# Designing a nanobody against ribosomal subunit interface protein

The target is ribosomal subunit interface protein, or possibly one domain of it. The site combines helical surfaces with neighbouring strands and a loop. Every structure and effect described here is predicted, and none comes from a binding measurement.

Target sequence: MKVQINTDKNIEGSARLESYFAAETEKSLDRFQDKITRVEIHFGDENGEKFSLHDKKCVIEVRPVKLQPITVTEHAESLEKAFSGALAKAKKSLTTTFEKIKEH

Starting nanobody: QVKLQQSGGGLVQPGGSLRLSCAASESVSDALARGWYRQAPGNQRELVATIYINGREEYADSVKGRFTISRDNAKNTVYLQMNNLEPGDTAVYYCNLLELDPERFSAQYWGQGTQVTVSS

In silico complex, binder last:
């Protein structure tokens, strides 16, 4: 699978940033590696100027082979927590999806 | 704005050891990575060691087994233990903090640099 990281704006890309999120995604979704073509990670801040406890956002889009994309969203107090929550949601959604296919 | 203050460094003989320290002026909630770079005269700055927010460590091949990165989150400080130093390790060492923040132009903060010199 290929992992791509996107932000709303103005964040400098870094080899360490890409390495970190690729490694965490590949580790979490390892059992689906041959069934996923691409994972896209989008970070954002819902309120920008407003202070909020859960204004950080992570959206993860997973593209399974021969299936429609799966998109999940998590809000949290930090971008790392939003990512961890979104990744857990993506894993759960993939598990459910492929278990249904196996039943048919 | 977080500031990074370095300490340590100096002159040491081949085979010797040094410990570098880098204290952050405040806690950064999305500090994805802390690390150490070095730059010898005429060369590009190169990554030496990094420790990620989840504790995973990465090292340049040239220092594996000799250098160890560590951190003390209570003190907002990262350390580089450098053992069995070689003349090729001579450089200015810079600590670095990589912040995950989609709204800022720069995701990196740098310490002031410290000279490490390995010579007989």
């Amino acid at each position: 699978m290929k992992v791509q990281i996107n932000t709303d704006k103005n964040i400098e890309g870094s080899a360490r940033l890409e390495s970190y999120f690729a490694a965490e995604t590949e580790k979490s979704l390892d059992r689906f590696q041959d069934k996923i073509t691409r994972v896209e990670i989008h970070f954002g801040d819902e309120n920008g100027e407003k202070f909020s406890l859960h204004d950080k956002k992570c959206v993860i889009e997973v593209r399974p082979v021969k299936l429609q994309p799966i998109t999940v969203t998590e809000h949290a107090e930090s971008l790392e927590k939003a990512f961890s929550g979104a990744l857990a949601k993506a894993k759960k959604s993939l598990t459910t999806t492929f278990e249904k296919i196996k039943e048919h | 704005q977080v500031k990074l203050q370095q300490s340590g460094g100096g002159l040491v003989q081949p085979g010797g050891s040094l410990r570098l320290s880098c204290a952050a002026s405040e806690s950064v909630s999305d500090a994805l990575a802390r690390g150490w770079y070095r730059q010898a005269p005429g060369n590009q700055r190169e990554l030496v060691a990094t420790i990620y927010i989840n504790g995973r460590e990465e090292y340049a091949d040239s220092v594996k087994g000799r250098f160890t990165i560590s951190r003390d989150n209570a003190k907002n400080t990262v350390y580089l233990q450098m053992n069995n130093l070689e003349p090729g390790d001579t450089a200015v060492y810079y600590c670095n903090l990589l912040e995950l923040d989609p709204e800022r132009f720069s995701a990196q903060y740098w310490g002031q640099g410290t000279q490490v010199t390995v010579s007989s």

Numbering is sequential along each chain and follows no antibody scheme. In the starting model, target Arg16 is surrounded by binder Tyr37, Leu47, Thr50, Tyr52, Asn96 and Leu98. Target Tyr20 meets the binding loops CDR1 and CDR2, while CDR3 reaches the target's hydrophobic Leu17, Phe21, Phe43 and Leu79.

## The helical face and its surroundings

What happens when CDR2 receives p.Thr50Asp/p.Tyr52Gln/p.Ile53Val/p.Asn54Trp?

The modelled interface deteriorates sharply from the starting design. The original residues hydrogen-bond to target Arg16 and Glu24 and cover target Tyr20. The candidate cannot be placed reliably, and no single mutation can be blamed.

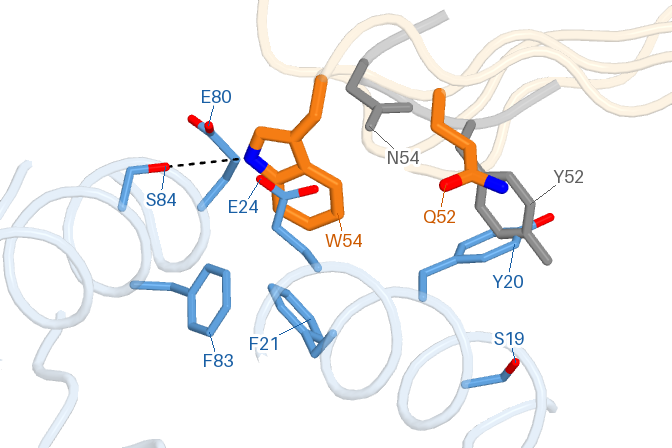
Mutations p.Asn54Trp/p.Tyr52Gln, with old side chains in gray, new ones in orange and target residues, including Tyr20 and Glu24, in blue. The close-ups each come from a single predicted structure, whose polar contacts are dashed; the text counts only contacts that most of the models share.

How does p.Leu98Thr in CDR3 fare?

Predicted binding is essentially unchanged, so the starting design stays. Leucine rests against target Arg16 and Leu17; threonine hydrogen-bonds to the first and still touches the second. Binder Phe105 also picks up target Ser14, Leu17 and Glu18, without net benefit.

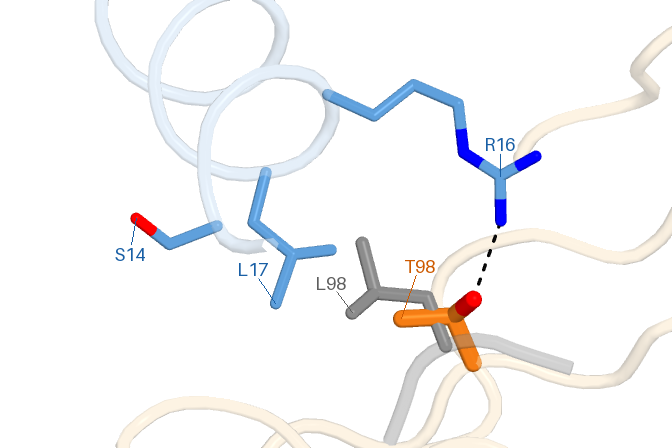
Mutation p.Leu98Thr beside target Ser14, Arg16 and Leu17.

What does p.Ile53Leu/p.Leu100Arg do?

It is predicted to weaken binding greatly and yields no dependable pose. Binder Ile53 lay against target Tyr20 and Glu80, and binder Leu100 against target Phe21, Phe43 and Leu79. A charge in that oily patch is a plausible cause, though it is not tested alone.

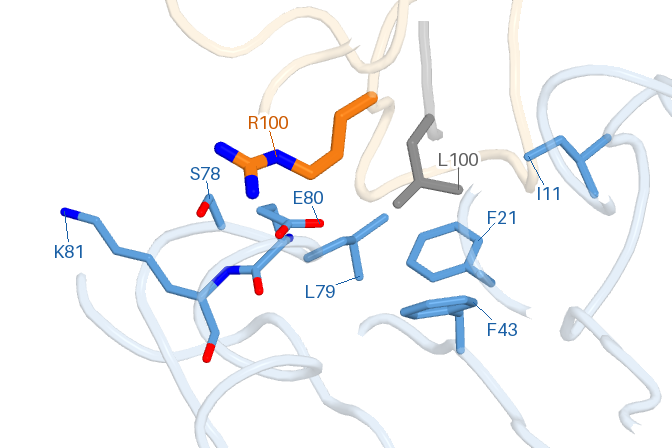
Mutation p.Leu100Arg, laid onto the earlier pose, near target Phe21, Phe43 and Leu79.

What about p.Leu32Tyr in CDR1?

The modelled interface deteriorates severely. The leucine fits against target Leu17, Tyr20 and Phe21. A larger, rigid ring may not suit the binder residues now around it, but the pose is too uncertain to show this.

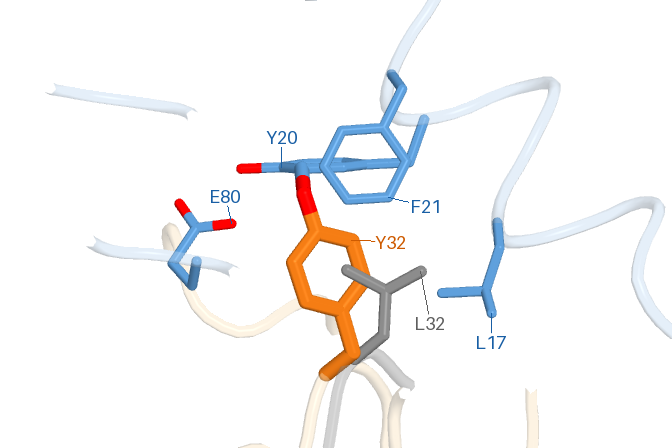
Mutation p.Leu32Tyr with target Leu17, Tyr20, Phe21 and Glu80.

What follows from p.Tyr52Ser/p.Asp101Leu?

Much weaker binding is predicted, with no clear placement. In CDR2, Tyr52 offers target Arg16 and Tyr20 a broad ring that serine cannot replace. Since Asp101 in CDR3 only grazes target Leu79, the lost ring seems the likelier cause.

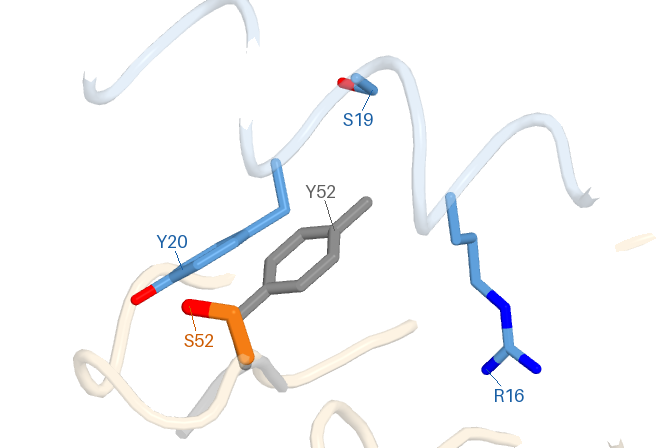
Mutation p.Tyr52Ser, overlaid on the earlier pose, by target Arg16, Ser19 and Tyr20.

How does the interface respond to p.Thr50Glu/p.Leu98Arg?

In the model it deteriorates, and the binder's position becomes uncertain. Both original residues contact target Arg16, the threonine through a hydrogen bond. Glutamate could in principle attract that arginine, but a new positive charge nearby may repel it.

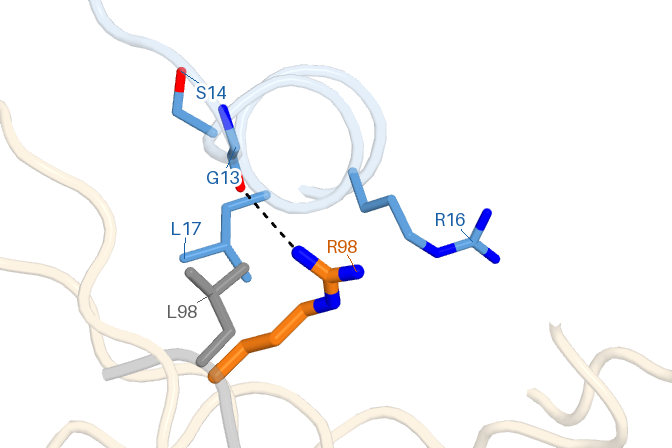
Mutation p.Leu98Arg near target Ser14, Arg16 and Leu17.

What is the effect of p.Leu32Glu/p.Phe105Tyr?

This pair is predicted to weaken binding substantially, leaving no trustworthy pose. Binder Phe105, in CDR3, touched target Asn10 and gains only a hydroxyl. The more drastic change is probably the glutamate, which brings charge to where leucine met the target's hydrophobic face.

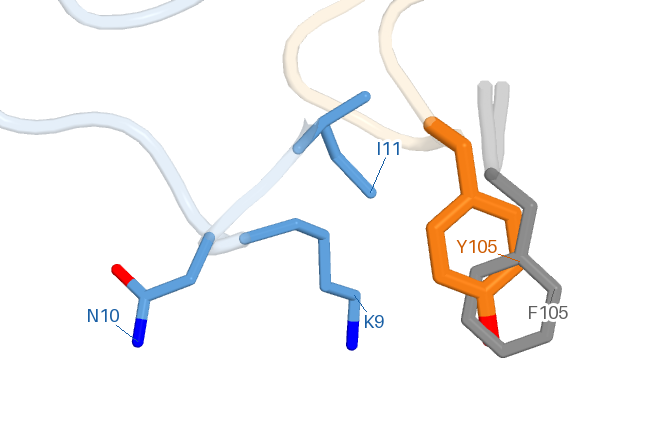
Mutation p.Phe105Tyr beside target Lys9, Asn10 and Ile11.

And p.Tyr52Arg/p.Phe105Tyr?

The modelled interface again deteriorates steeply, and new contacts cannot be assigned. Binder Tyr52 lay against target Arg16 and Tyr20, so arginine here may trade ring packing for charge repulsion. The share of p.Phe105Tyr remains unknown.

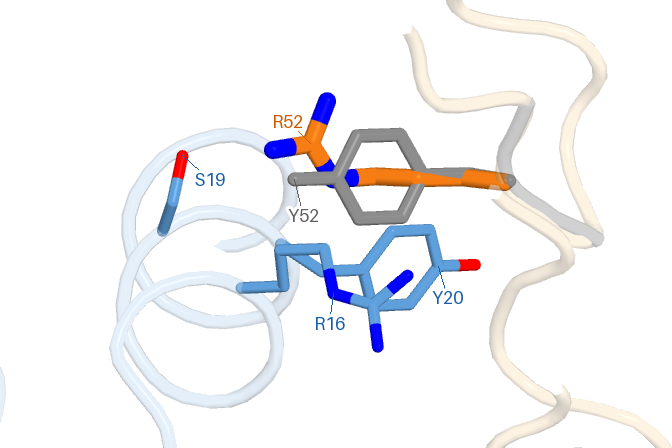
Mutation p.Tyr52Arg, placed on the earlier pose, with target Arg16, Ser19 and Tyr20.

What does p.Phe105Asn do alone?

The modelled interface holds roughly steady, and the starting design remains the best design so far. Asparagine touches target Thr7 in place of Asn10, while binder Leu98 loses target Leu17. The aromatic ring appears to contribute little in this pose.

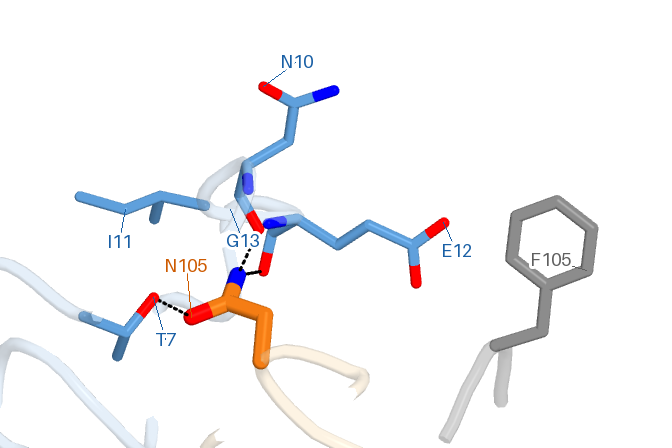
Mutation p.Phe105Asn near target Thr7 and Asn10, with the old binder laid onto the new pose.

## The pocket around target Arg16 and the interface rim

What comes of p.Asn96Asp at the base of CDR3?

It is predicted to strengthen binding, and this candidate becomes the best design so far. A hydrogen bond to target Arg16 becomes a salt bridge, and binder Pro102 gains contact with target Asp45. Aspartate has nearly the shape of asparagine, so it probably adds charge attraction without disturbing the pocket.

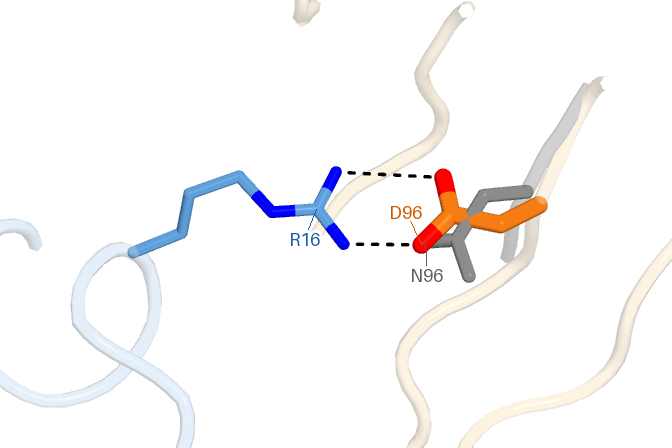
Mutation p.Asn96Asp with target Arg16.

With binder Asp96 carried forward, what does p.Asp30Gly do?

The modelled interface deteriorates. This CDR1 aspartate touched target Ser78 and Leu79 and hydrogen-bonded to the backbone of target Leu79 and Glu80, whereas glycine makes no lasting contact. Other contacts shift, with binder Leu100 exchanging target Phe43 for Glu80, which suggests that the aspartate helps anchor this pose.

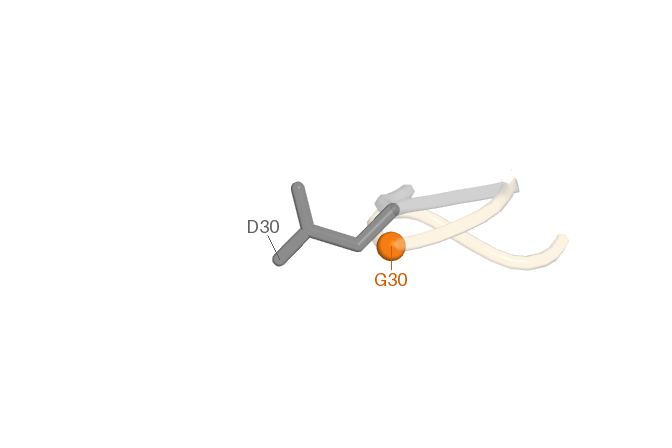
Mutation p.Asp30Gly, with the old binder laid onto the new pose and no target residue close enough to draw.

How does CDR3 take p.Pro102Thr/p.Phe105Trp?

Predicted binding stays about level, and neither mutation is kept. Threonine touches target Gly44, Asp45 and Leu79 just as proline does. Binder Phe105 by now lies along target Ile5, Asn6, Thr7, Ile11 and Leu17, and tryptophan covers similar ground, exchanging target Asn6 for Gly13.

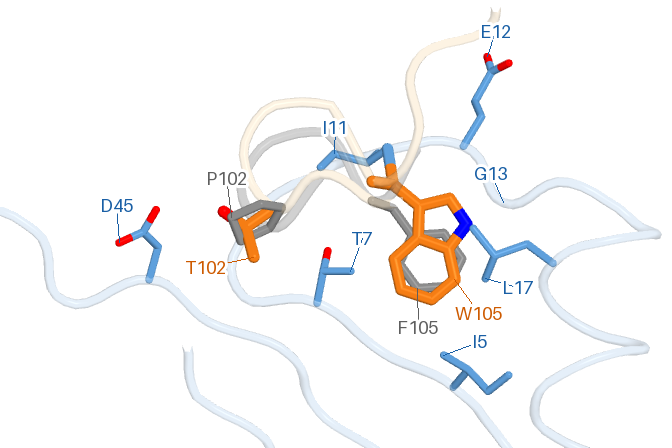
Mutations p.Pro102Thr/p.Phe105Trp among target Ile5, Thr7, Ile11, Leu17 and Asp45.

What results from p.Asp30Thr/p.Thr50Pro/p.Ile53Pro/p.Ser106Met?

The modelled interface deteriorates drastically, and no reliable pose emerges. The candidate replaces side chains that hydrogen-bond to target Arg16 and to the target backbone, and its prolines may distort CDR2. Binder Ser106 had only brushed target Glu12 and Leu17.

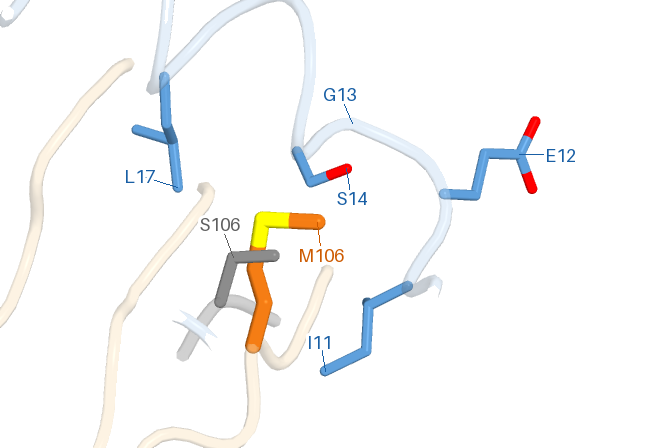
Mutation p.Ser106Met near target Ile11, Glu12 and Leu17.

## The hydrophobic patch and adjoining strands

How does p.Leu32Met/p.Thr50Lys compare?

It is predicted to weaken binding markedly, with the pose unresolved. Methionine keeps a hydrophobic side chain where leucine met target Leu17, Tyr20 and Phe21. Lysine is the stronger suspect, because it replaces a hydrogen-bond partner of target Arg16 with a like charge.

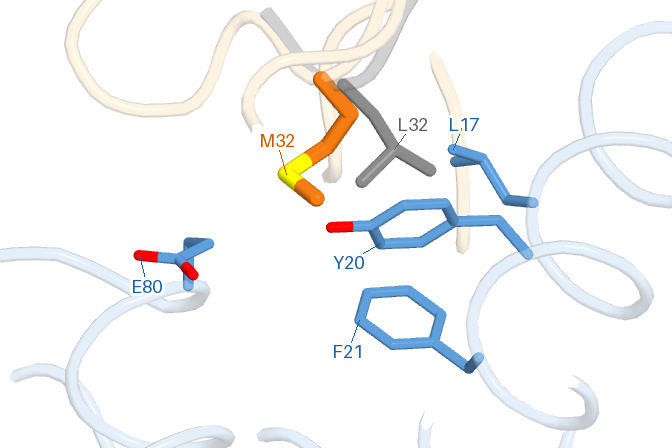
Mutation p.Leu32Met beside target Leu17, Tyr20 and Phe21.

What happens with p.Leu32Phe/p.Arg56Ser/p.Asp96Pro/p.Leu98Phe?

Predicted binding weakens greatly, and the binder finds no convincing position. Proline removes the salt bridge to target Arg16, and rings replacing both leucines may crowd target Leu17. Binder Arg56, in CDR2, had only marginal contact with the target helix.

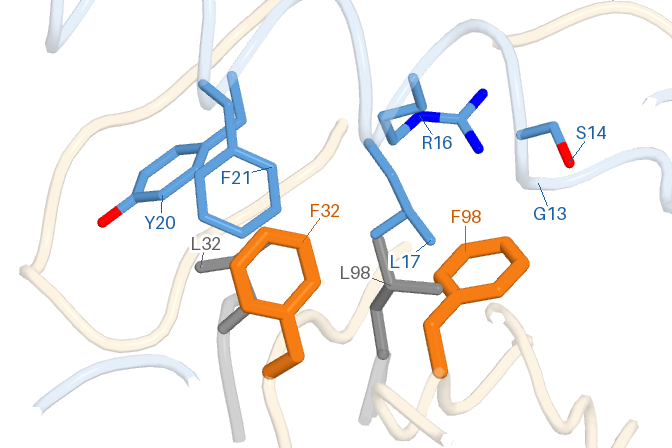
Mutations p.Leu32Phe/p.Leu98Phe with target Arg16, Leu17, Tyr20 and Phe21.

What about p.Arg34Trp/p.Asp96Gly/p.Leu100Tyr/p.Pro102Glu?

The modelled interface deteriorates heavily, with no dependable contacts to inspect. Glycine cannot form the salt bridge, glutamate may repel target Asp45, and tyrosine brings a hydroxyl toward the hydrophobic patch. Binder Arg34, in CDR1, scarcely reached target Arg16. These effects cannot be separated.

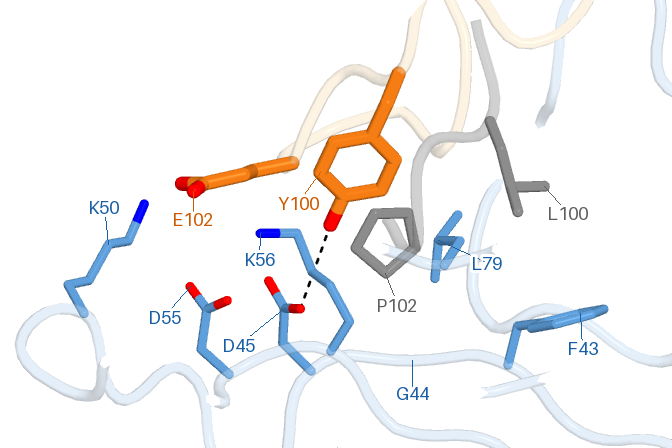
Mutations p.Leu100Tyr/p.Pro102Glu near target Phe43, Asp45, Lys56 and Leu79.

What does p.Leu32Tyr/p.Arg56Met/p.Leu100Phe/p.Arg104Lys do?

The modelled interface improves, and all four mutations join Asp96 in the best design so far. Binder Phe100 keeps target Phe21 but trades target Phe43 and Leu79 for Leu17, Tyr20 and Glu80. Binder Tyr32 retains target Leu17 and Tyr20 while giving up Phe21. Binder Met56 settles against target Ala23, and binder Lys104, like the arginine before it, hardly meets target Ile11.

Elsewhere, binder Asp30 lets go of the target, the backbones of binder Pro102 and Glu103 hydrogen-bond to target Lys56 and Lys9 respectively, and binder Phe105 gains target Asp45. No one mutation can take the credit. Since p.Leu32Tyr alone was very unfavorable, its effect appears to depend on the rest of the binder.

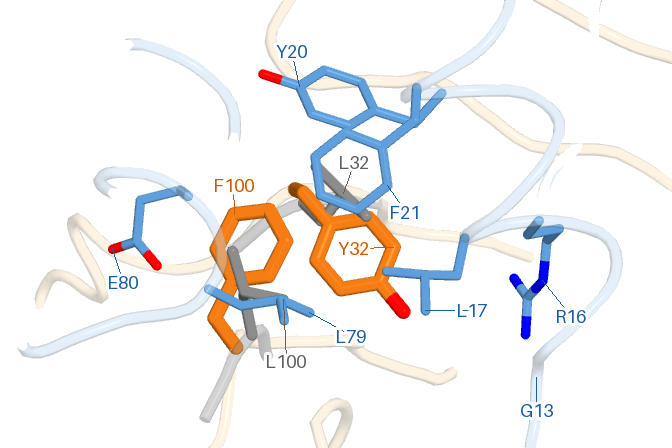
Mutations p.Leu100Phe/p.Leu32Tyr near target Leu17, Tyr20, Phe21 and Glu80, with the old binder laid onto the new pose.

How does this design respond to p.Asp30Gly/p.Tyr52Phe/p.Asp96Asn/p.Glu103Ile?

Far weaker binding is predicted, without a settled pose. Binder Asp30 no longer had a stable contact, and binder Glu103 held target Lys9 through its backbone. Undoing the salt bridge to target Arg16 probably contributes, and losing the hydroxyl of binder Tyr52 may too.

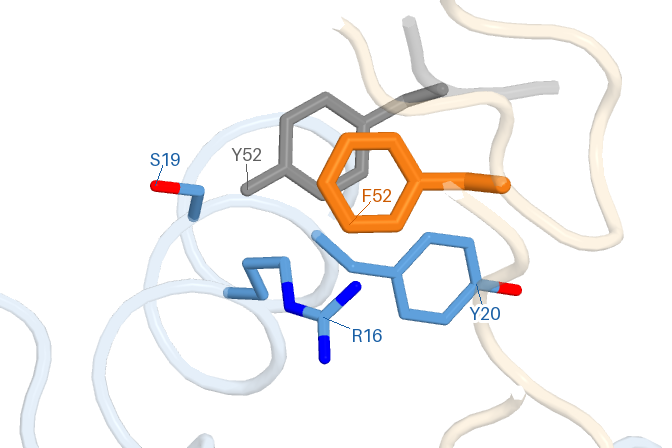
Mutation p.Tyr52Phe beside target Arg16, Ser19 and Tyr20.

What is the effect of p.Arg34Trp/p.Phe105Trp?

The pair is predicted to strengthen binding and is kept. Binder Trp105 preserves the phenylalanine's contacts with target Lys9, Ile11, Phe43, Gly44, Asp45, Lys56 and Leu79, and adds target Thr7. Binder Ser106 gains a hydrogen bond to the backbone of target Glu12. Binder Trp34 only skims target Arg16, where the arginine it replaces had no steady contact. The larger ring at binder position 105 may fill its site more fully, but either mutation could be responsible.

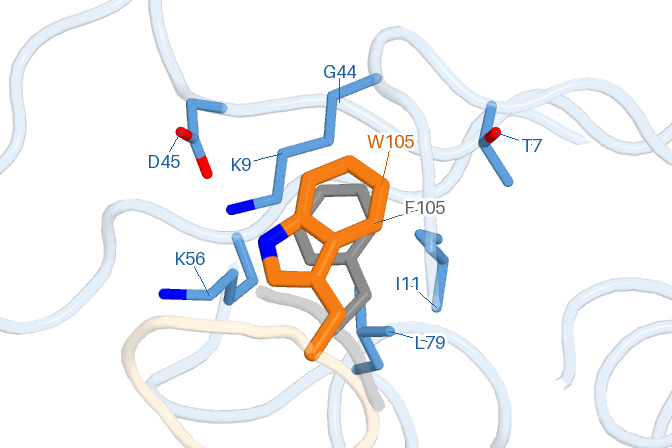
Mutation p.Phe105Trp among target Thr7, Lys9, Ile11, Asp45, Lys56 and Leu79.

## The whole interface

The best design overall carries p.Leu32Tyr/p.Arg34Trp/p.Arg56Met/p.Asn96Asp/p.Leu100Phe/p.Arg104Lys/p.Phe105Trp. Its modelled interface improves greatly on the starting one, although confidence in it is only moderate.

Final sequence: QVKLQQSGGGLVQPGGSLRLSCAASESVSDAYAWGWYRQAPGNQRELVATIYINGMEEYADSVKGRFTISRDNAKNTVYLQMNNLEPGDTAVYYCDLLEFDPEKWSAQYWGQGTQVTVSS

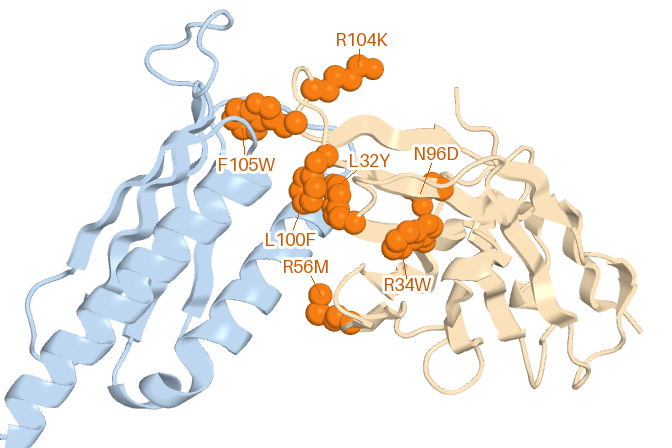
The final complex, with the target in pale blue, the binder in pale orange and side chains that differ from the start as orange spheres.

The predictions favor a binder that encloses target Arg16, with Asp96 supplying a negative charge and Tyr37, Leu47, Thr50, Tyr52 and Leu98 forming the walls. That aspartate is the only gain traced to a single mutation, and threonine is tolerated at binder position 98. Along the helix, the favored design covers target Leu17, Tyr20 and Phe21 with aromatic or aliphatic side chains at binder positions 32, 52, 53 and 100, while binder Asn54 hydrogen-bonds to target Glu24. A large aromatic at binder position 105 spans the target's loop and strands. Both that tryptophan and binder Tyr32 are favored only in particular combinations.

The predictions argue against charges at binder positions 32 and 100, against charge or proline at 50, and against positive side chains facing target Arg16. They also disfavor giving up binder Tyr52 or Asp96. These warnings come from candidates with several mutations, so each is an inference about a position and may change with its neighbours.